# Designing a minibinder against an Oscillospiraceae head decoration protein

The target is a head decoration protein from Oscillospiraceae.

Target sequence: MASTNTTEHLQLNQWSGTDRPKMADFNADNQKIDGALHAHTADGAAHVSAQERAAWTGAVPVLGSYEGDGQPMQEISLGFSPAFGIVFAAGKNPFQPVDQTTVALRAAFLAGGGSSQAALITETGFSVLSSATPVSGRVAALNEAGVTYQYLVFR

Starting minibinder: GELIAPITRPLSEAELADRARSFLRRNGYRPLEVTIERKAKGAYLARARAEDLNDEDGGELEVFAEIVVNQLRGRLRIFFLPIERRPKHQ

The predicted pose of the binder on its target:
């Protein structure tokens, strides 16, 4: 015969010394626990699937910084080829006039299929460029010596 | 100033250097020396000393060119970084 008292949530038997337990009472408790556990583990709203977790982890942007080395080209190794992103000089204007006809490019988009004349996507990260003289009125300025740059990229 | 072209297979460094030479010639430069440096997988910097065939003074200037060469996902991209012109020194 089922107990007089039960647990608050699953209503499992809480036996006292005056109760007379039967095997059916224990089997009923087991069925309640088995069903509750199954319902919990199968609840897609309460749990993140492996597929969902992978998708969300892959959507987290990768943030970082680097120092320009003053060479024409520097590779910033990420260990993956970014799908897109931005790179820019910390605390500087993205387009900086350097004379009446020339603008320094201190920012770039990293976009699949192409990039600016200041940066390019690679198989392992991205490369940043600096140039001493302008091309079409622009100088690449994402690798100037001693300048701090920041990036935000997506896998 | 830019070449974008499809490729059917990854090109070797020797093939990429040849593409940089052809790119120079298309743009009016006669390559004299070209070296290529790998910066990352598929990403290279070519350095060239060349004659400027557009020079009205008949080769009084040498050109020092830096050329970005990138192959990524079936595409080859080649473009100049700015070109430096120098007097020939003896």
């Amino acid at each position: 015969m089922a107990s007089t008292n039960t647990t608050e949530h699953l209503q499992l038997n809480q036996w006292s010394g005056t109760d007379r337990p039967k095997m059916a009472d224990f089997n009923a408790d087991n069925q309640k626990i088995d069903g509750a556990l199954h319902a919990h583990t199968a609840d897609g709203a309460a749990h993140v699937s492996a597929q969902e977790r992978a998708a969300w982890t892959g959507a987290v942007p990768v943030l970082g910084s680097y120092e320009g080395d003053g060479q024409p080209m520097q590779e910033i190794s990420l260990g993956f080829s970014p799908a897109f992103g931005i790179v820019f000089a910390a605390g500087k204007n993205p387009f900086q006039p350097v004379d009446q006809t020339t603008v320094a490019l201190r920012a770039a988009f990293l976009a699949g299929g192409g990039s600016s004349q200041a940066a390019l996507i690679t198989e392992t990260g991205f490369s940043v460029l600096s140039s001493a003289t302008p091309v079409s009125g622009r100088v690449a300025a994402l690798n100037e010596a001693g300048v701090t740059y920041q990036y935000l990229v997506f896998r | 100033g830019e070449l974008i072209a499809p490729i059917t297979r990854p090109l070797s460094e020797a093939e990429l250097a040849d593409r940089a030479r052809s790119f120079l010639r298309r743009n009016g430069y006669r390559p004299l020396e070209v070296t290529i440096e790998r910066k990352a997988k598929g990403a290279y910097l070519a350095r060239a000393r060349a004659e400027d065939l557009n020079d009205e003074d008949g080769g009084e200037l040498e050109v020092f060119a830096e050329i970005v060469v990138n192959q990524l996902r079936g595409r080859l991209r080649i473009f100049f970084l700015p070109i430096e012109r120098r007097p020939k020194h003896q």

All structures and binding effects described here come from computational prediction, not from experiments.

## The binder's sheet and target M73, L120 and I121

The first mutant is N70->S, and predicted binding is reduced. In the starting design, binder N70 sits on strand 4, where it rests against target L120 and hydrogen bonds to the backbone of I121. Serine is also polar, but it is shorter and may not reach that backbone. The mutant has no reliable docked position, so this is an inference. The starting design remains the incumbent.

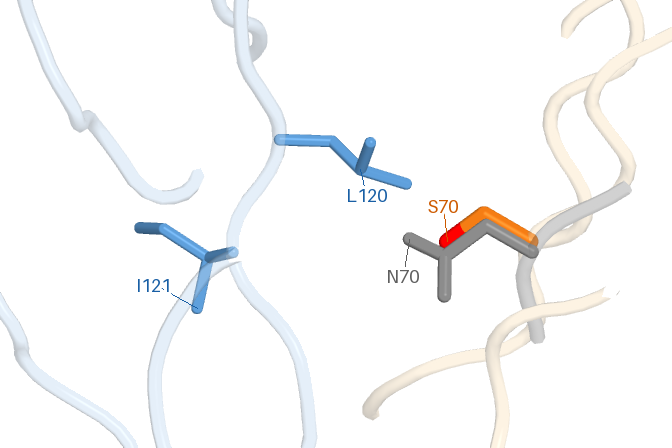
N70->S beside target L120 and I121, with the old side chain in gray, the new one in orange and target residues in blue. These views use one predicted model apiece and draw its polar contacts as dashes; the text counts only contacts that most of the models share.

With N54->D, the modelled interface deteriorates. This binder loop position makes no consistent contact with the target as either asparagine or aspartate. Elsewhere, binder L45 loses touch with target M73. The added negative charge may act indirectly, but the contacts offer no clear explanation.

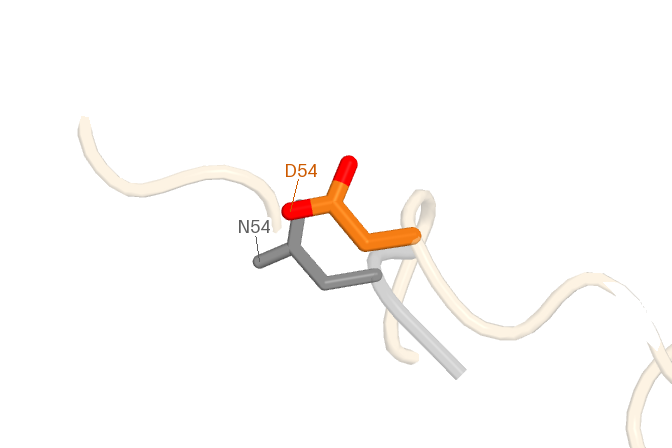
N54->D, with no target residue near enough to be drawn.

K39->F brings a large predicted loss. Binder K39, on strand 2, lies along target M73 and hydrogen bonds to its backbone. Lysine can do both because it has a flexible hydrocarbon stem and a charged tip. A phenyl ring might look like a good partner for methionine, but it is wider, stiffer and unable to donate that bond. These differences may be why the model no longer places the binder with confidence.

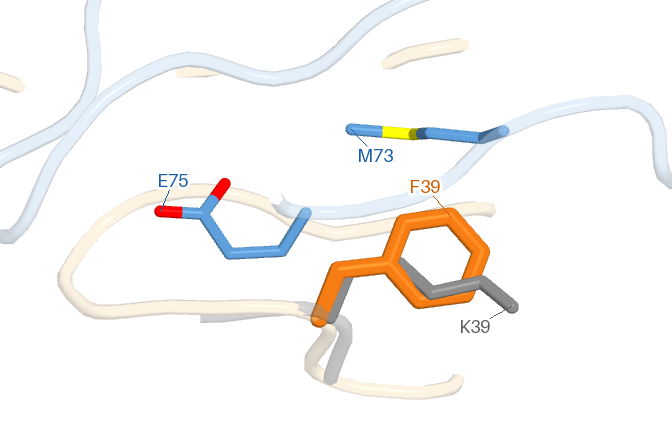
K39->F overlaid on the earlier design's pose, with target M73 and E75.

## The contacts with target P72, E75, S115 and E123

For K41->H + Y44->F + L81->M, predicted binding is much weaker. In the incumbent, the binder's loop residue K41 forms a salt bridge with target E123, Y44 on strand 3 grazes target M73, and L81 on strand 5 nestles against target P72 and L129. Histidine is shorter than lysine and mostly uncharged, which makes the salt bridge a plausible casualty. However, three edits arrive together and the resulting pose is uncertain, so none can be singled out.

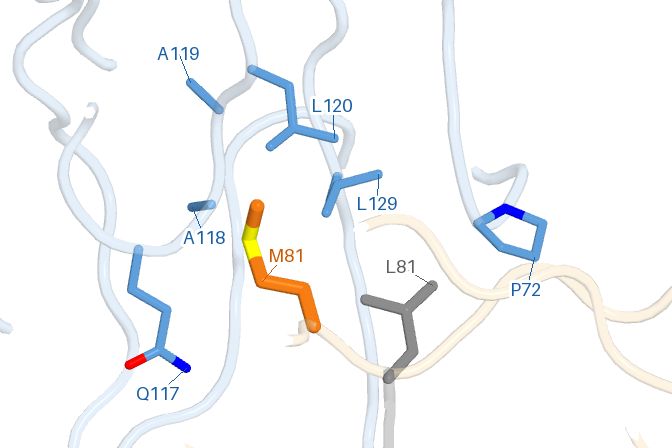
L81->M among target P72, Q117, L120 and L129.

The modelled interface deteriorates sharply with K41->R + Y44->V + L45->A, again leaving no dependable pose. Arginine keeps the positive charge that faces target E123, so preserving that charge is not enough in this combination. The other two edits shrink neighbouring side chains on strand 3. Alanine would remove most of the hydrophobic surface that binder L45 offers target P72 and M73, though that is only one possible cause.

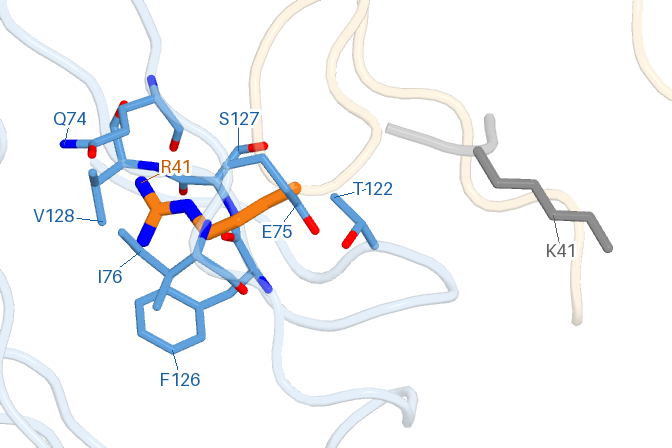
K41->R overlaid on the earlier design's pose, near target E75, T122 and S127.

Next comes A40->K + R77->W + L81->V, and predicted binding is greatly reduced. Binder A40 sits against target E75, R77 hydrogen bonds to target S115, and L81 meets target P72 and L129. A lysine near E75 sounds attractive electrostatically, but it needs far more room than alanine. Tryptophan puts a bulky ring at a polar contact, and valine has less reach than leucine. The model cannot settle on a placement, and any of these could contribute.

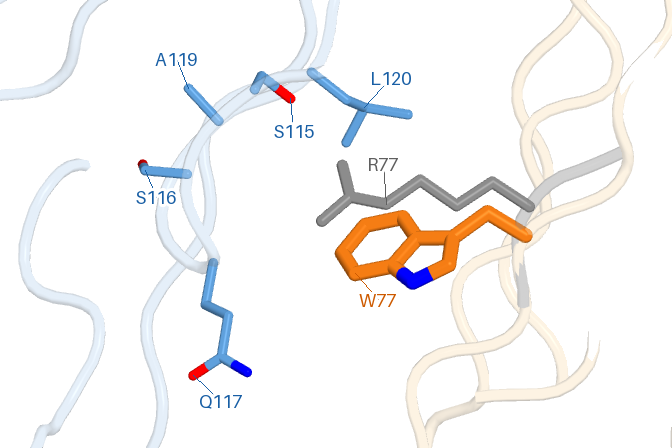
R77->W overlaid on the earlier design's pose, near target S115, Q117 and L120.

K41->H + L72->Y + R77->L makes the modelled interaction far weaker. Binder L72, on strand 4, normally lies against target I121 and E123, and tyrosine adds bulk and a hydroxyl there. The other edits replace the binder's partners for target E123 and S115, removing two positive charges. Losing those polar contacts together is a reasonable suspect, but there is no trustworthy complex in which to check. The starting design is still the incumbent.

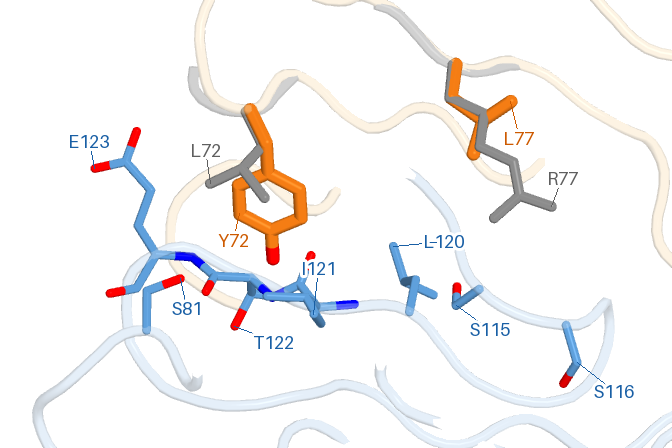
L72->Y and R77->L overlaid on the earlier design's pose, with target S115, I121 and E123 among the residues drawn.

## Strands 2 to 5 and the target loop around T133

With I83->V, predicted binding is improved. Binder position 83, on strand 5, only brushes target T133 before and after the edit. Valine is one carbon smaller and keeps the beta branching that suits a strand. Farther away, binder R75 moves its hydrogen bond from the backbone of target G113 to that of G112. A subtle adjustment of the pose is possible, but the local contacts do not account for the gain. This mutant becomes the incumbent.

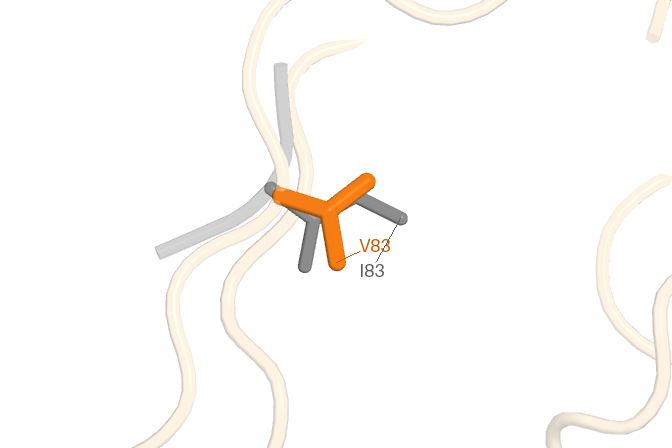
I83->V, with no target residue close enough to appear.

A40->L + Y44->K + L45->F produces a large predicted loss, and the binder's position becomes uncertain. Leucine enlarges the small binder residue facing target E75, while phenylalanine enlarges the one resting on target P72. Lysine replaces an aromatic residue that has little contact with the target. Crowding at 40 or 45 would fit the result, although neither edit is tested alone.

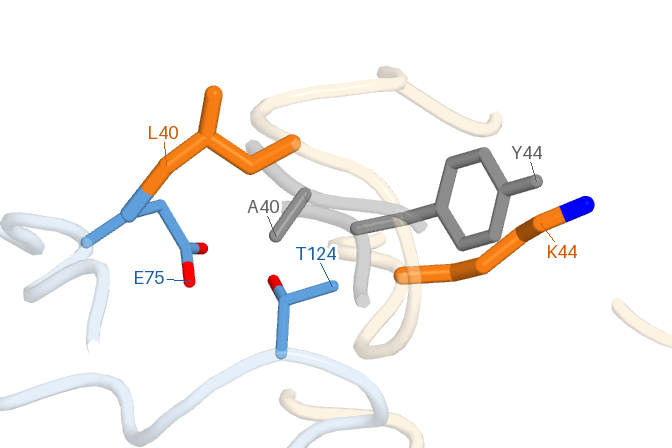
A40->L and Y44->K near target E75 and T124.

For L61->E + N70->S + P82->S, predicted binding is much stronger, and this mutant takes over as the incumbent. Binder position 61, on strand 4, has no stable target contact with either side chain. S70 gives up the hydrogen bond to target I121 and only skims L120 and I121. On strand 5, P82 lay against target S131, whereas S82 lies against A132 and T133. Binder F80 also picks up target V135, L81 adds target S130, and E2 gains a hydrogen bond to target Q117.

Proline restricts the backbone and lacks an amide hydrogen, so replacing it may let strand 5 settle along the target loop. That reading fits the cluster of new contacts, but the credit belongs to the combination. N70->S alone was a predicted loss in the starting design, which shows that an unfavorable single edit can still be part of a favorable set.

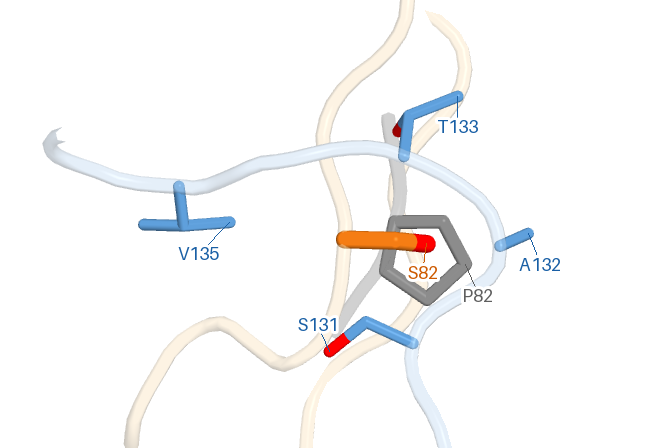
P82->S alongside target S131, A132, T133 and V135.

L81->M on its own weakens predicted binding. Binder L81 fits against target P72, L129, S130 and S131, and its backbone hydrogen bonds to S131. Methionine keeps that bond and most of the packing but loses S130. The contacts from binder S82 to target A132 and from binder E2 to target Q117 also disappear. Leucine's branched shape probably fills this site better than a linear, more flexible chain, so the incumbent keeps it.

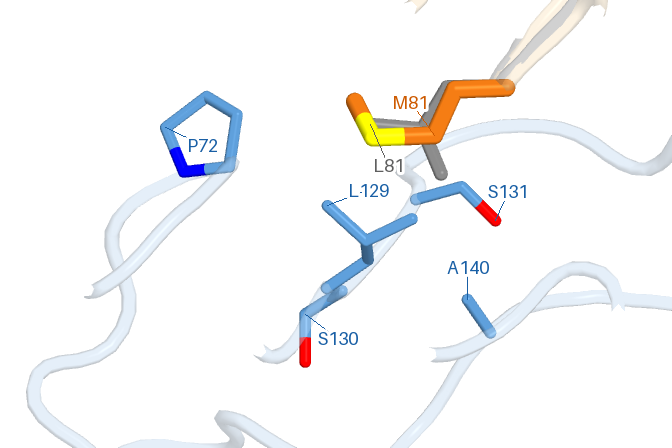
L81->M with target P72, L129, S130, S131 and A140.

V83->S leaves predicted binding unchanged. In the incumbent, binder V83 makes a backbone hydrogen bond to target T133 and touches V135. Serine retains the bond and gives up the V135 contact, while binder S82 shifts from target A132 to S131. The backbone interaction appears to matter more here than the hydrophobic one, and V83 stays.

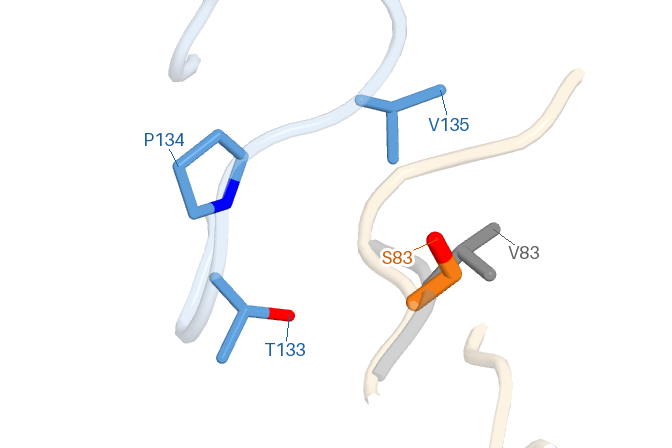
V83->S next to target T133, P134 and V135.

The modelled interaction gets weaker with I4->R + K39->R + F80->S. On binder strand 1, I4 lightly touches target G113, and arginine finds no lasting partner there. R39 still lies on target M73 and makes a hydrogen bond to its backbone, which K39 no longer does in the incumbent. S80 still meets target V135, though with much less hydrophobic surface than phenylalanine. Meanwhile, the backbone bond from binder L81 to target S131 is lost, as is the bond from binder E2 to target Q117. A looser strand 5 could explain the result, but the edits cannot be separated.

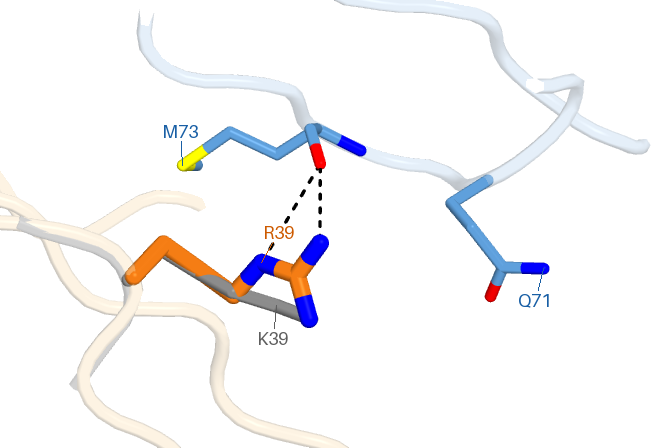
K39->R beside target Q71 and M73.

There is no appreciable predicted gain or loss from E84->Y. Binder position 84, on strand 5, rests against target T133 as either glutamate or tyrosine. Since an acid and an aromatic ring do about equally well, the contact seems undemanding. The incumbent keeps E84.

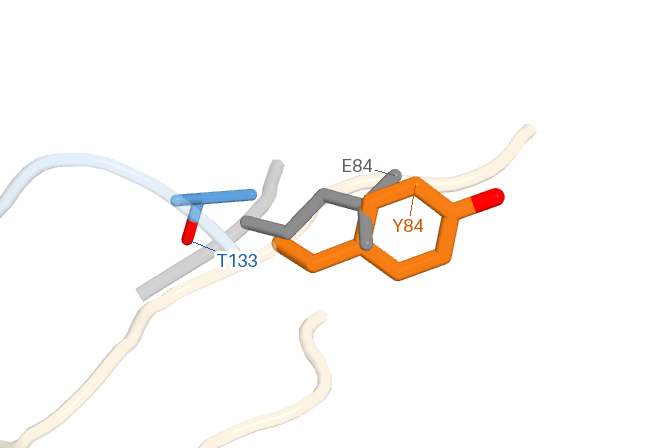
E84->Y against target T133.

## The contacts with target G112 to Q117, P72 and I121

Predicted binding holds steady with R75->E. Binder R75, on strand 5, hydrogen bonds to the backbone of target G112, and glutamate makes no persistent contact in its place. The contacts from binder E2 to target Q117 and from binder V68 to target M73 also drop out. That even a charge reversal is tolerated suggests the G112 bond contributes little. The edit is not carried forward.

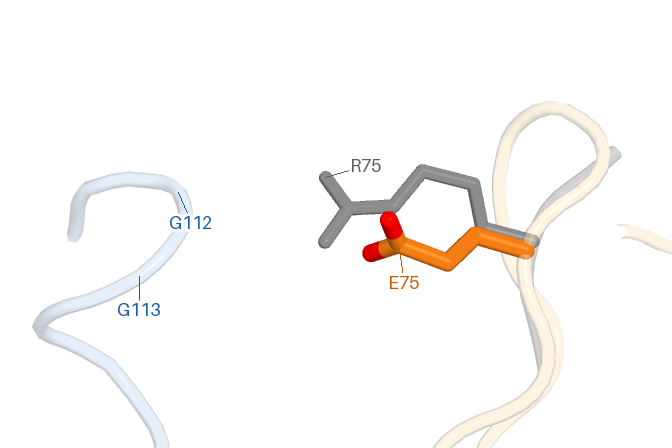
R75->E near target G112 and G113.

E2->R also leaves the modelled interface about as good as before. In a loop near the binder's N terminus, E2 hydrogen bonds to target Q117. Arginine instead bonds to the side chain of target S115 and the backbones of S115 and S116, and it leans on S116. Binder R77 gains a bond to the backbone of target G113, while binder V68 loses target M73 and S82 loses target A132. The gains may offset the losses, or these polar bonds may be worth little in competition with water. E2 stays.

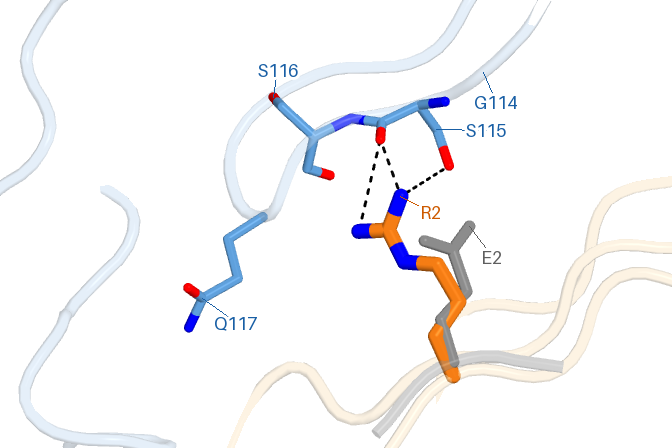
E2->R with target G114, S115, S116 and Q117.

With R47->K, predicted binding is essentially the same. Binder R47, on strand 3, makes only glancing contact with target P72. Lysine keeps the charge and lets that contact lapse, apparently at no cost. The incumbent is retained.

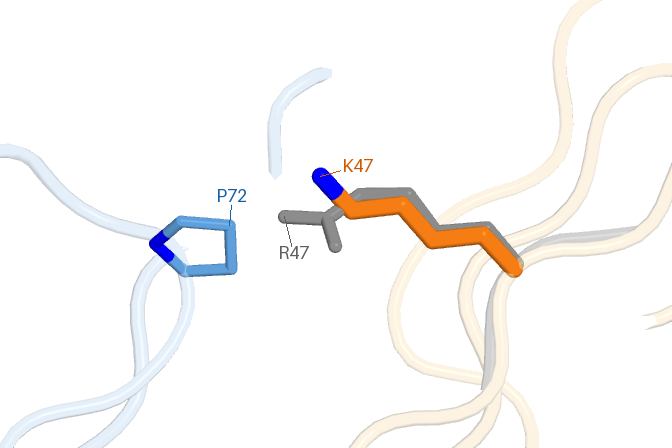
R47->K near target P72.

L72->F makes no real difference to predicted binding. Binder L72 lies against target I121 and E123, and the larger phenylalanine keeps both while adding T122. Next door, binder R73 loses its hydrogen bond to target S81. The site evidently has room for a ring, but the extra packing brings no net benefit, so L72 stays.

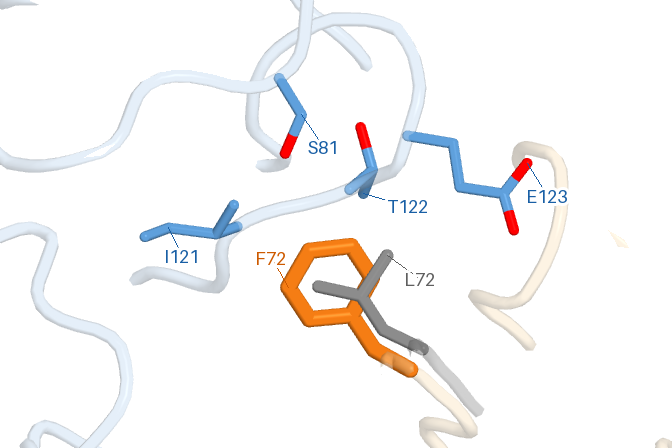
L72->F among target S81, I121, T122 and E123.

## What this target wants from a binder

The best design is the starting sequence with L61->E + N70->S + P82->S + I83->V. Its interface is modelled with confidence, and its predicted binding is much stronger than at the start.

Final minibinder: GELIAPITRPLSEAELADRARSFLRRNGYRPLEVTIERKAKGAYLARARAEDLNDEDGGEEEVFAEIVVSQLRGRLRIFFLSVERRPKHQ

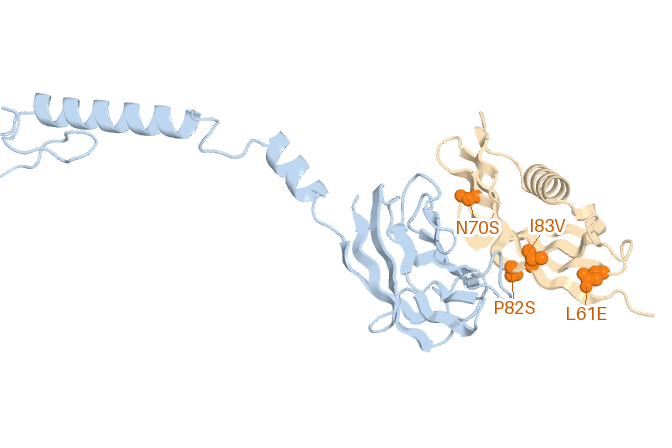
The final complex, with the target in pale blue, the binder in pale orange and the side chains that differ from the start as orange spheres.

The predictions favor a binder sheet that covers the target's hydrophobic P72, M73, L120 and L129, using binder L45, V68, F79 and L81. Leucine is preferred over methionine at 81. Strand 5 then follows the target's S130 to V135 loop, with backbone hydrogen bonds from binder 81 to target S131 and from binder 83 to target T133. The best model has phenylalanine at 80, serine in place of proline at 82, and valine at 83, where serine does about as well. S82, S70 and E61 are supported only as a set.

Around that core, the predictions favor a long, flexible lysine at binder 39 against target M73. They are also consistent with keeping a small alanine at 40 facing target E75 and a lysine at 41 paired with target E123, although those positions were changed only in combinations. Binder 72 accepts leucine or phenylalanine against target I121. Positions 2, 47, 75 and 84 tolerate the substitutions tried without a predicted gain.

The edits to avoid, by these predictions, are phenylalanine at 39, aspartate at 54, methionine at 81, and serine at 70 as a lone change to the starting design. Every multiple edit that touched positions 40, 41 or 45 also gave a large predicted loss, so that part of the binder is best changed one residue at a time.